The binder covered a broad surface of a SAM-dependent methyltransferase from Bradyrhizobium: a strand available for backbone pairing, the neighbouring helices with their hydrophobic side chains and arginines, and the connecting loops.

Target sequence: MPDLTEDALRRSGIKRSMRVLDLQCGTGEASLLIARLTGYCGLVVGVDRSAEAVDAAERRATLAGCCYWTRFVTADPTAFVPHGRFDAAVVRLPLLRQVKRVTFLRLSDCVRPGGILLVLGKPAGDVDSILHRFGSRLS

Starting minibinder, 68 residues: MEEERRRRRFDKNGPFVIVIRLSRRVKRIIRRVLTSEDVAGEYGYPPSLLSALSKTPDVQVFFQPASQ

Predicted structure:
């Protein structure tokens, strides 16, 4: 579902020139889609615990021609302390359940007022209760 | 009902996206909930966070369409 993920990012409001944090970026698949949407005037910072994944993400960014506005950091995303200011942050739901609360607060603080926190998920037990609470807003 | 049939075109068991606009109100809600004395634990978020956020227009949820 790669094309669908790009559409989801676009529908979420990821725009040109945005500075975007991608927590648990893996080998950079989502980060590079975000980089296409932001363009060279933006910035994507990807964070992953695996140095091997970060190395792969950096190489993929070079091959895709966007290494000048993407950065990848080997760090524990459950305790990562974001530095600087962002327009959006992307997080996977399982990770969000595992972050320290102080890290969650710092994540909220590093995104500008009116910015976007995008949570990506797959159904699991408690996800059904989340979707139930938001069910009237689904389209 | 037509609305229910339209919803069935999306895989409700598939991946989904929660979009949270971090207005000052939403940021205040997050801080209040995560620092509340009634909330135990050092990690994650309590269910009351999602309940509080679901009452604001700042949060949208959508399922990604089924693959074609």
């Amino acid at each position: 579902m790669p094309d669908l993920t790009e559409d989801a990012l676009r529908r979420s409001g990821i725009k040109r020139s945005m500075r975007v944090l991608d927590l648990q970026c893996g080998t950079g698949e989502a980060s590079l889609l975000i980089a296409r949407l932001t363009g060279y005037c933006g910035l994507v910072v990807g964070v992953d615990r695996s140095a091997e994944a970060v190395d792969a993400a950096e190489r993929r960014a070079t091959l895709a021609g966007c290494c000048y506005w993407t950065r990848f950091v080997t760090a524990d995303p459950t305790a990562f302390v974001p530095h600087g200011r962002f327009d959006a942050a992307v997080v996977r739901l399982p990770l969000l359940r595992q972050v320290k609360r102080v890290t969650f607060l710092r994540l909220s603080d590093c995104v500008r007022p009116g910015g976007i926190l995008l949570v990506l998920g797959k159904p699991a037990g408690d996800v059904d209760s989340i979707l139930h609470r938001f069910g009237s807003r689904l389209s | 009902m037509e609305e229910e049939r339209r919803r069935r075109r999306f895989d409700k068991n598939g991946p989904f996206v929660i979009v949270i606009r971090l207005s000052r109100r939403v940021k205040r809600i997050i801080r209040r909930v995560l620092t509340s004395e009634d909330v135990a634990g050092e990690y994650g978020y309590p269910p009351s966070l999602l309940s509080a956020l679901s009452k604001t227009p700042d949060v949208q949820v959508f399922f990604q369409p089924a693959s074609q």

Every structure and change in binding described here was predicted, not measured.

The binder's first strand paired with the target's Gly114 to Gly121. Its second helix and a long loop lay around target Phe104, its third helix faced target Arg133 and Phe134, and its second strand reached both ends of the target chain. Below, mutations are always in the binder, residues numbered above 68 are the target's, and lower numbers are the binder's unless marked otherwise.

After I18L and K55D, the binder showed parity in predicted affinity with the starting design. On the first strand, Leu18 kept isoleucine's backbone hydrogen bond and packing with Val119, as suits a similarly sized hydrophobic residue. In the third helix, Asp55 gave up only a glancing contact with Arg137. Neither mutation was kept.

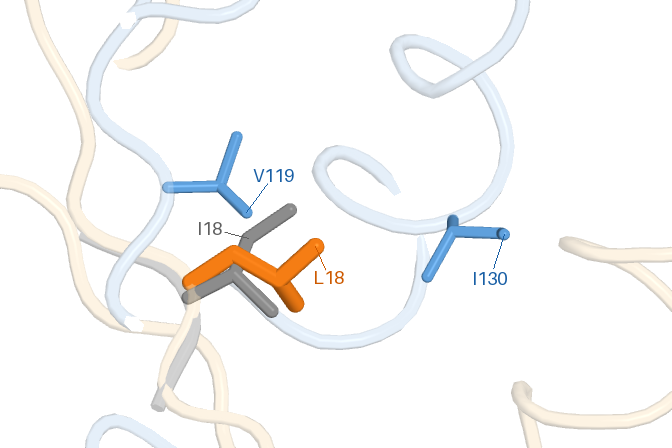
I18L beside target Val119 and Ile130, with the old side chain gray, the new one orange and target residues blue. Dashes in these pictures mark polar contacts in a single prediction; a bond that most other predictions lack is treated as absent in the text.

Next to the starting design, the F16Y and G41Y variant was predicted to bind about equally well. On the first strand, Tyr16 preserved the backbone bond to Gly121 and packing against Lys122, but left Val127. Tyr41, in the loop, found no lasting partner for its ring. The starting design stayed.

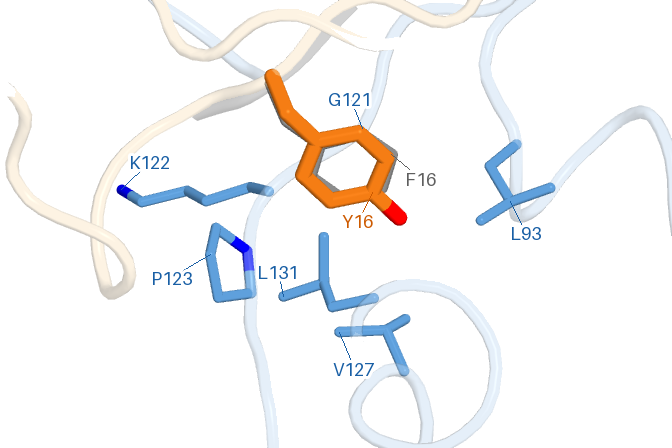
F16Y among target Gly121, Lys122, Pro123 and Val127.

The I20T and F62H variant was dropped, with weaker predicted binding. Thr20 still paired with the backbone of Leu117 but no longer packed against it, while His62 on the second strand lost phenylalanine's packing against target Ala8 and Arg11. Both mutations put polarity where hydrophobic contact had been, so either could have been responsible.

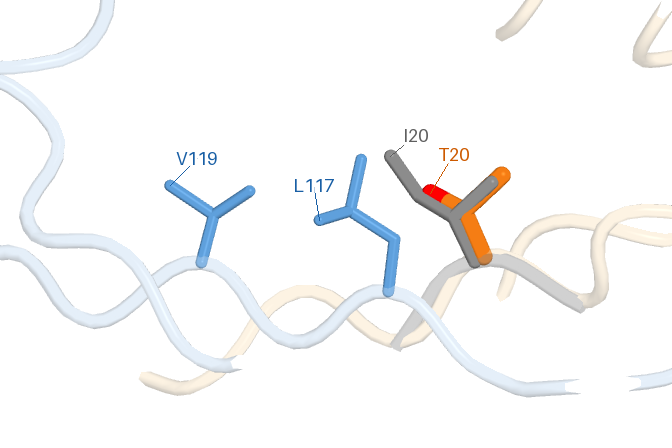
I20T beside target Leu117 and Val119.

With I30Y and P65M, the binder lost predicted affinity relative to the start. In the second helix, Tyr30 pressed against Phe104 and Ser108, which isoleucine had only brushed, and Met65 remained marginal at target Arg11. Gln64, however, lost its hold on target Thr5 and Ala8, perhaps because the rigid proline next door had positioned it.

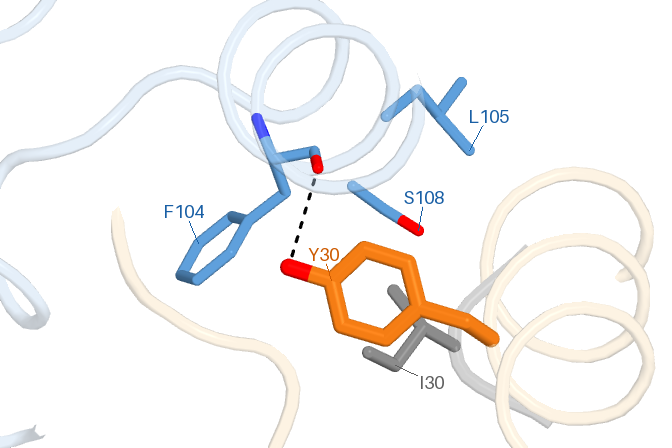
I30Y facing target Phe104, Leu105 and Ser108.

Compared with the start, the L22Y and F63Y variant was predicted to bind far worse. Leu22 had nestled against Val111 and Leu117 while bonding to the backbone of Gly114 and Gly115, and Phe63 had rested on Leu131 and Leu138. The variant could not be placed reliably on the target. One or both hydrophobic sites may have lacked room for tyrosine and its hydroxyl.

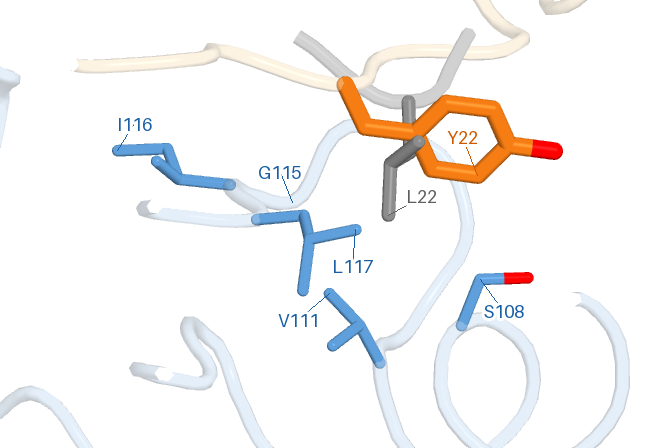
L22Y with target Val111, Gly115 and Leu117.

The F16D, G44W, S51Y and S67W variant was discarded, its modelled binding weaker. Asp16 kept its backbone bond but packed only against Pro123, Trp44 lost glycine's backbone bond to Val99, and Tyr51 lost serine's hydrogen bond to Arg133. A new contact between Trp67 and target Pro2 apparently did not compensate.

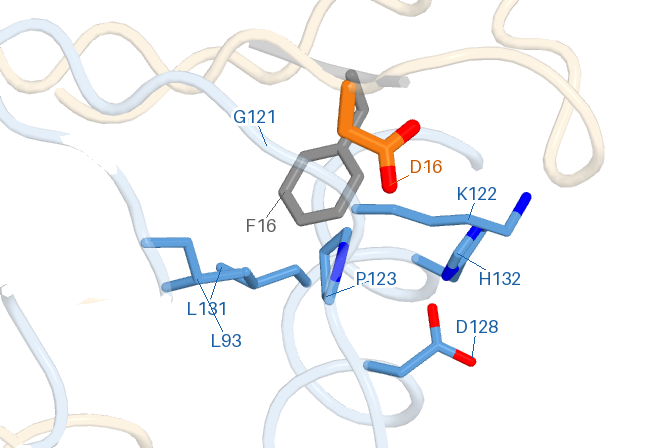
F16D near target Gly121, Lys122, Pro123 and Leu131.

After F16R and S51D, predicted affinity stayed level with the start. Arg16 held the Gly121 backbone bond and lay against Pro123 and Val127. In the third helix, Asp51 turned a hydrogen bond with Arg133 into a salt bridge. Any benefit from that charge pair may have been offset by losing the ring at 16, and the variant was set aside.

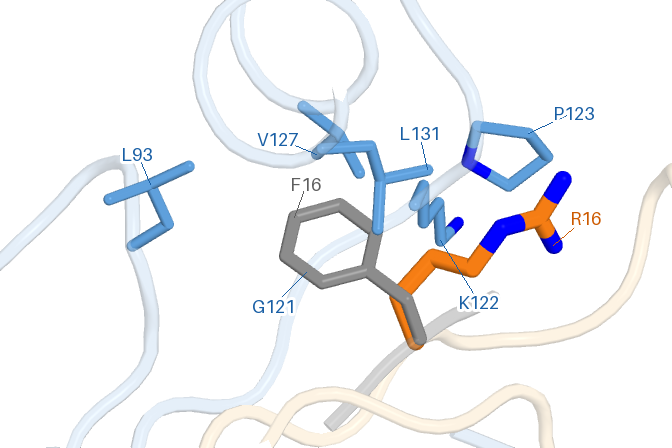
F16R near target Gly121, Pro123 and Val127.

Against the starting design, the Y45F and S54L variant was expected to bind about as well. In the loop, Phe45 retained Leu96 but lost Arg97 and Phe104. In the third helix, Leu54 kept Phe134 but lost the backbone hydrogen bond to Arg137. The thinner contacts did not explain the tie, and neither mutation was adopted.

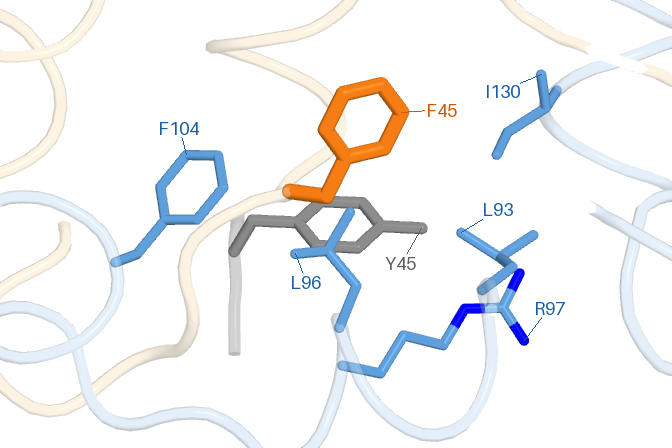
Y45F beside target Leu96, Arg97 and Phe104.

The I30L and Y45G variant was rejected for poorer predicted binding. Leu30 settled against Phe104, but glycine removed the ring that had covered Leu96, Arg97 and Phe104. The loop's backbone bonds from Glu42 to Arg101 and Gly44 to Val99 also vanished, suggesting that a substantial side chain at 45 anchored the whole loop.

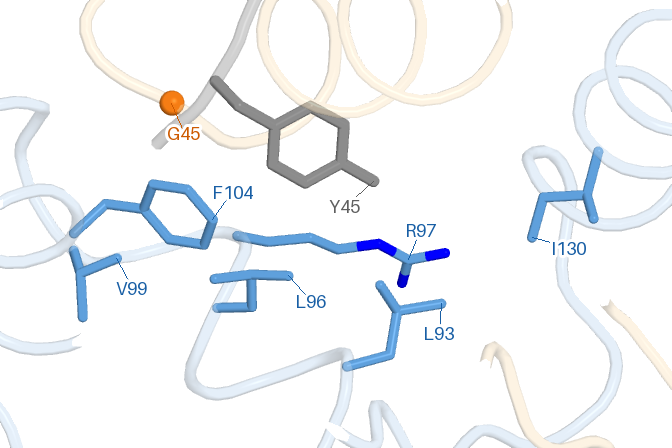
Y45G with target Leu96, Arg97, Val99 and Phe104.

After I18L and S51D, the binder gained predicted affinity over the start and became the best design so far. Leu18 reached Phe134 as well as Val119, and Asp51 both packed against Arg133 and formed a salt bridge with it. Nearby, Leu53 picked up Phe134 and Ser54 picked up Arg133. Each mutation had earlier appeared in a tie with a different partner, so the two may have cooperated in gripping this target helix.

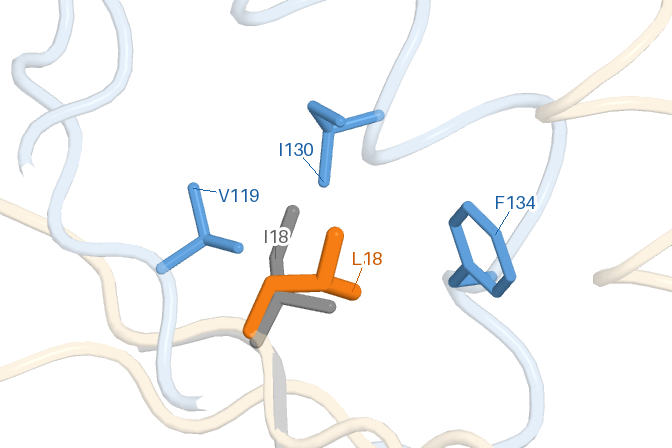
I18L with target Val119, Ile130 and Phe134.

Next to that new design, the L18N and D51H variant bound far worse in the prediction. Asn18 kept its Val119 contacts but traded Phe134 for Leu131, and His51 lost Arg133 altogether. Placing a polar amide among hydrophobic side chains was probably costly, and the broken salt bridge may have added to the penalty.

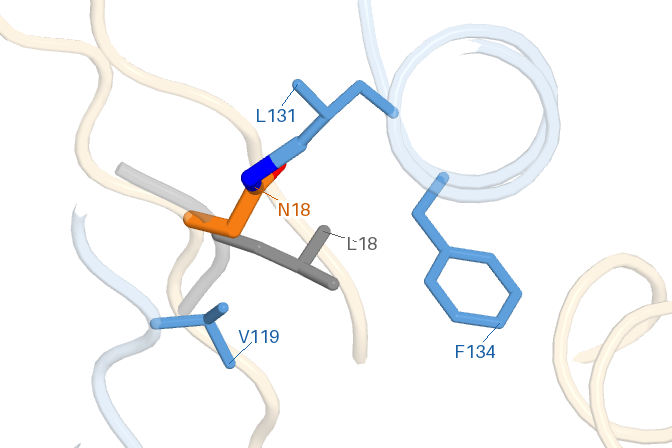
L18N among target Val119, Leu131 and Phe134.

The K27L, Y43H, S54A and Q64E variant was dropped, as computed binding fell. From the second helix, Lys27 had hydrogen bonded to the backbone of Ser108 and Val111, which a leucine side chain cannot do. Glu64 lost glutamine's bond to target Asp3 and packing against target Ala8. His43 exchanged Val99 for Gln98 and Ala54 kept serine's contacts, making 27 and 64 the likelier causes.

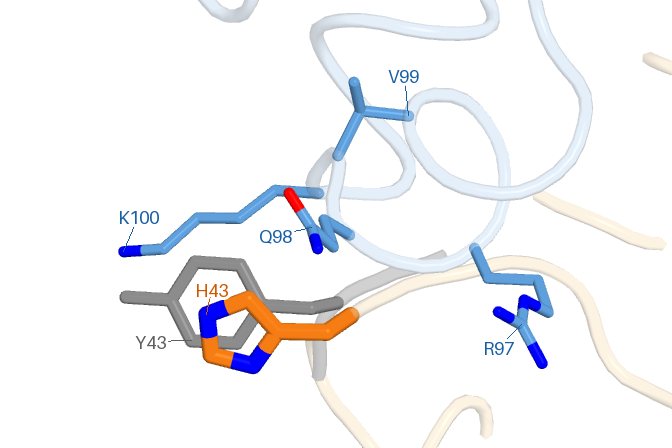
Y43H beside target Gln98, Val99 and Lys100.

With L34V and F63H, predicted affinity fell below that of the best design so far. In the second helix, Val34 retained Phe104 and Leu105 and added contacts with Arg101. His63 held Leu138 but lost Leu131. A more polar ring plausibly suited those leucines poorly, although neither mutation was tested alone.

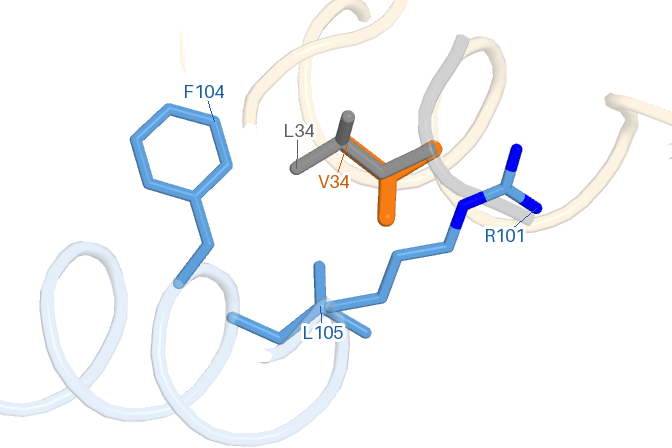
L34V facing target Arg101, Phe104 and Leu105.

Beside the best design so far, the R31A and Y45L variant was predicted to bind about equally well, and was not retained. Ala31 gave up the second helix's salt bridge with Asp109, which therefore seemed dispensable. Leu45 lost Leu93 and Arg97 but still covered Leu96 and Phe104, suggesting that this loop position needed hydrophobic bulk more than aromaticity.

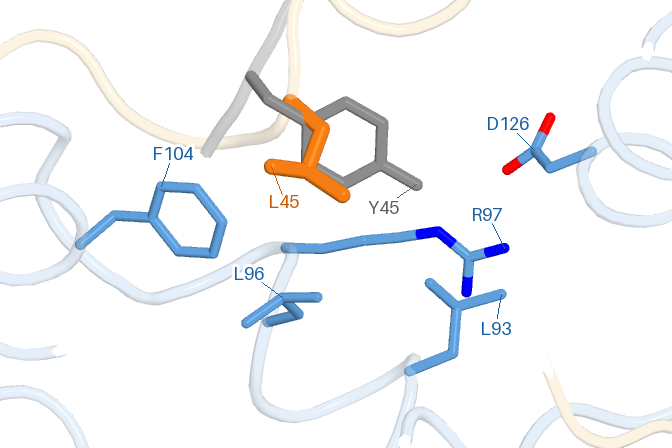
Y45L among target Leu93, Leu96, Arg97 and Phe104.

The R6L and L50F variant was a keeper, predicted to bind better. In the first helix, Leu6 touched Gly135, where arginine had made no lasting contact. In the third, Phe50 lay against Ile130 and Phe134, whereas leucine had met Arg133 and Phe134. The larger ring may have filled this hydrophobic patch more fully, but the credit could not be divided. Both mutations were carried forward.

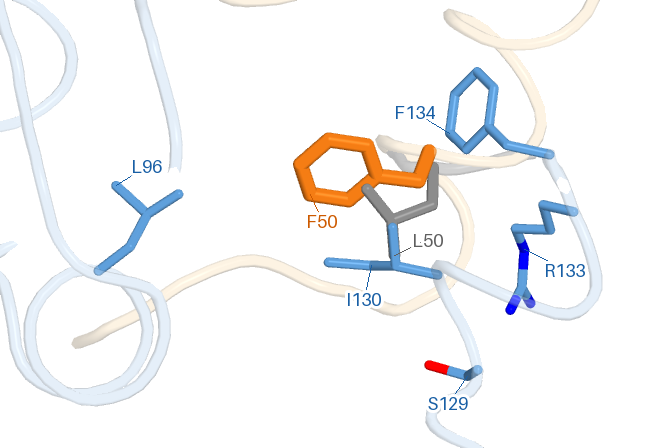
L50F against target Ile130, Arg133 and Phe134.

After V39L, Y43H, D51S and Q64R, the binder lost predicted affinity relative to the updated design. Leu39 and His43 added loop packing against Arg101 and Gln98, respectively. However, Ser51 reduced the Arg133 salt bridge to a hydrogen bond, and Arg64 surrendered glutamine's bonds to the backbone of target Asp3 and Thr5, along with its packing. Those losses presumably outweighed the additions.

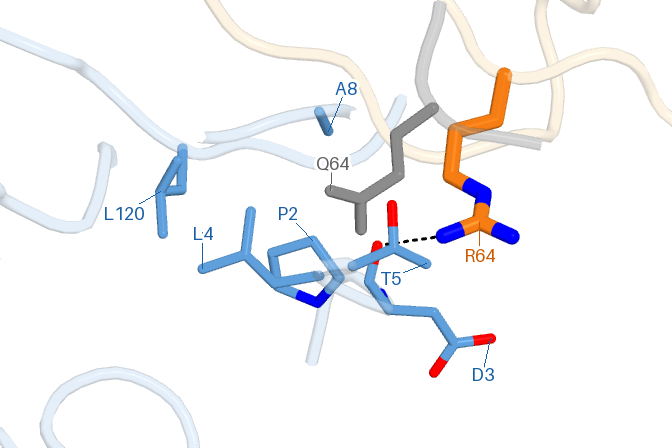
Q64R near target Asp3, Leu4, Thr5 and Ala8.

Compared with the best design so far, the E42D and Q60E variant had much the same modelled binding. Asp42 kept the bond to Arg101, which ran between backbones and needed no particular side chain. Glu60 gave an idle second-strand position a salt bridge with target Arg11, but such pairs often barely repay the cost of shedding water. The design stayed unchanged.

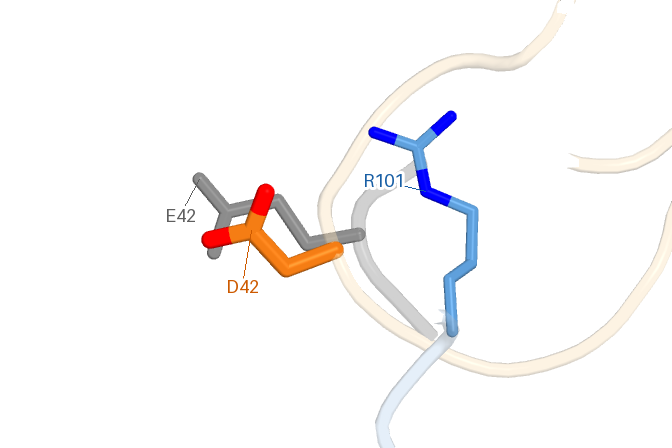
E42D beside target Arg101.

The D51W and V61I variant brought neither gain nor loss in predicted binding, and was passed over. Trp51 lost the salt bridge but still packed against Arg133, its broad ring perhaps substituting for the charge pair. On the second strand, Ile61 matched valine's contacts with Phe134, Arg137 and Leu138.

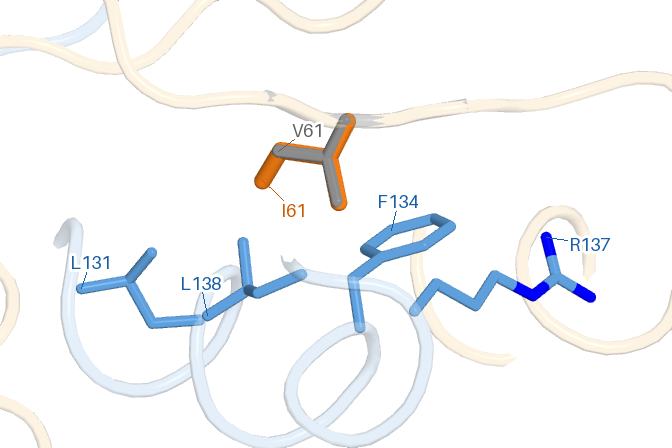
V61I among target Phe134, Arg137 and Leu138.

After L6S, P15S, S36D and S67P, the binder gained predicted affinity over the best design so far. On the first strand, Ser15 exchanged proline's contact with target Met1 for packing against Leu120 and a hydrogen bond to Lys122. Neighbouring Phe16 shifted its packing from Gly121 and Lys122 to Pro123 and Leu138. Pro67 newly met target Thr5, Ser6 let go of Gly135, and position 36 stayed off the interface. Replacing proline may have let the strand settle better, though no variant isolated that effect. All four were kept.

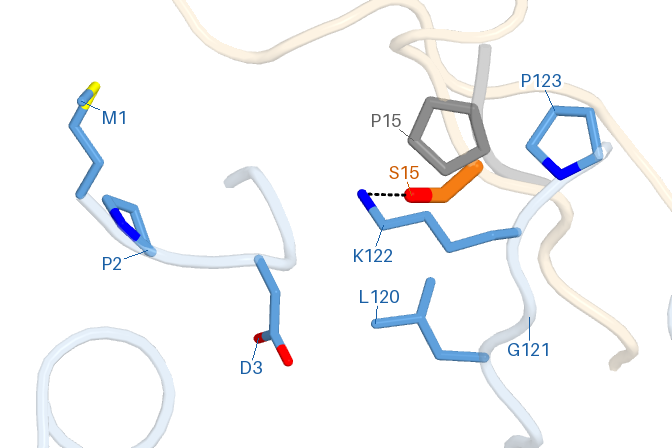
P15S with target Met1, Leu120 and Lys122.

That variant was the best overall, with a confidently modelled interface and far better predicted binding than the start. It differed from the starting design by R6S, P15S, I18L, S36D, L50F, S51D and S67P.

Final sequence: MEEERSRRRFDKNGSFVLVIRLSRRVKRIIRRVLTDEDVAGEYGYPPSLFDALSKTPDVQVFFQPAPQ

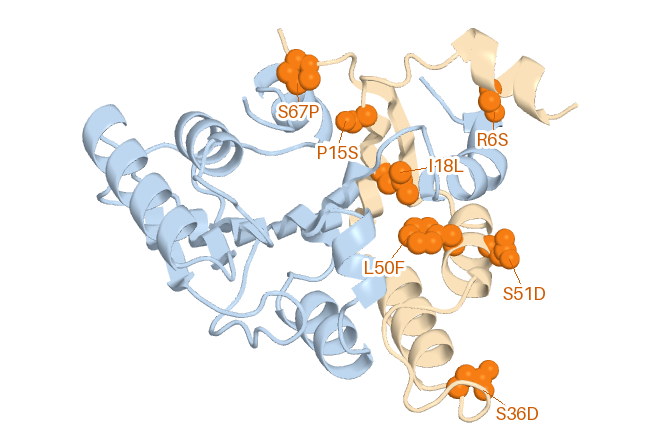
The final complex, with the target pale blue, the binder pale orange and side chains that differ from the start as orange spheres.

The predictions favored a binder that paired backbones with the target strand through positions 16, 18, 20 and 22, with aliphatic side chains at the last three and serine at 15. Position 16 accepted phenylalanine, tyrosine or arginine. Against Ile130, Arg133 and Phe134, the favored combination was Leu18, Phe50 and Asp51, though tryptophan at 51 was tolerated. The preferred designs also kept Gly44 and a sizeable hydrophobic residue at 45 in the loop, phenylalanines at 62 and 63, and Lys27 and Gln64 as hydrogen-bond donors to the target backbone.

Because mutations came in groups, the warnings are inferences. The predictions disfavored polar residues at 18 and 20, aspartate at 16, tyrosine at 22, more polar rings at 62 and 63, glycine at 45 and charged replacements for Gln64. Salt bridges at 31 and 60 appeared to matter little, so the computed preference was to secure strand pairing and hydrophobic fit before adding surface charge pairs.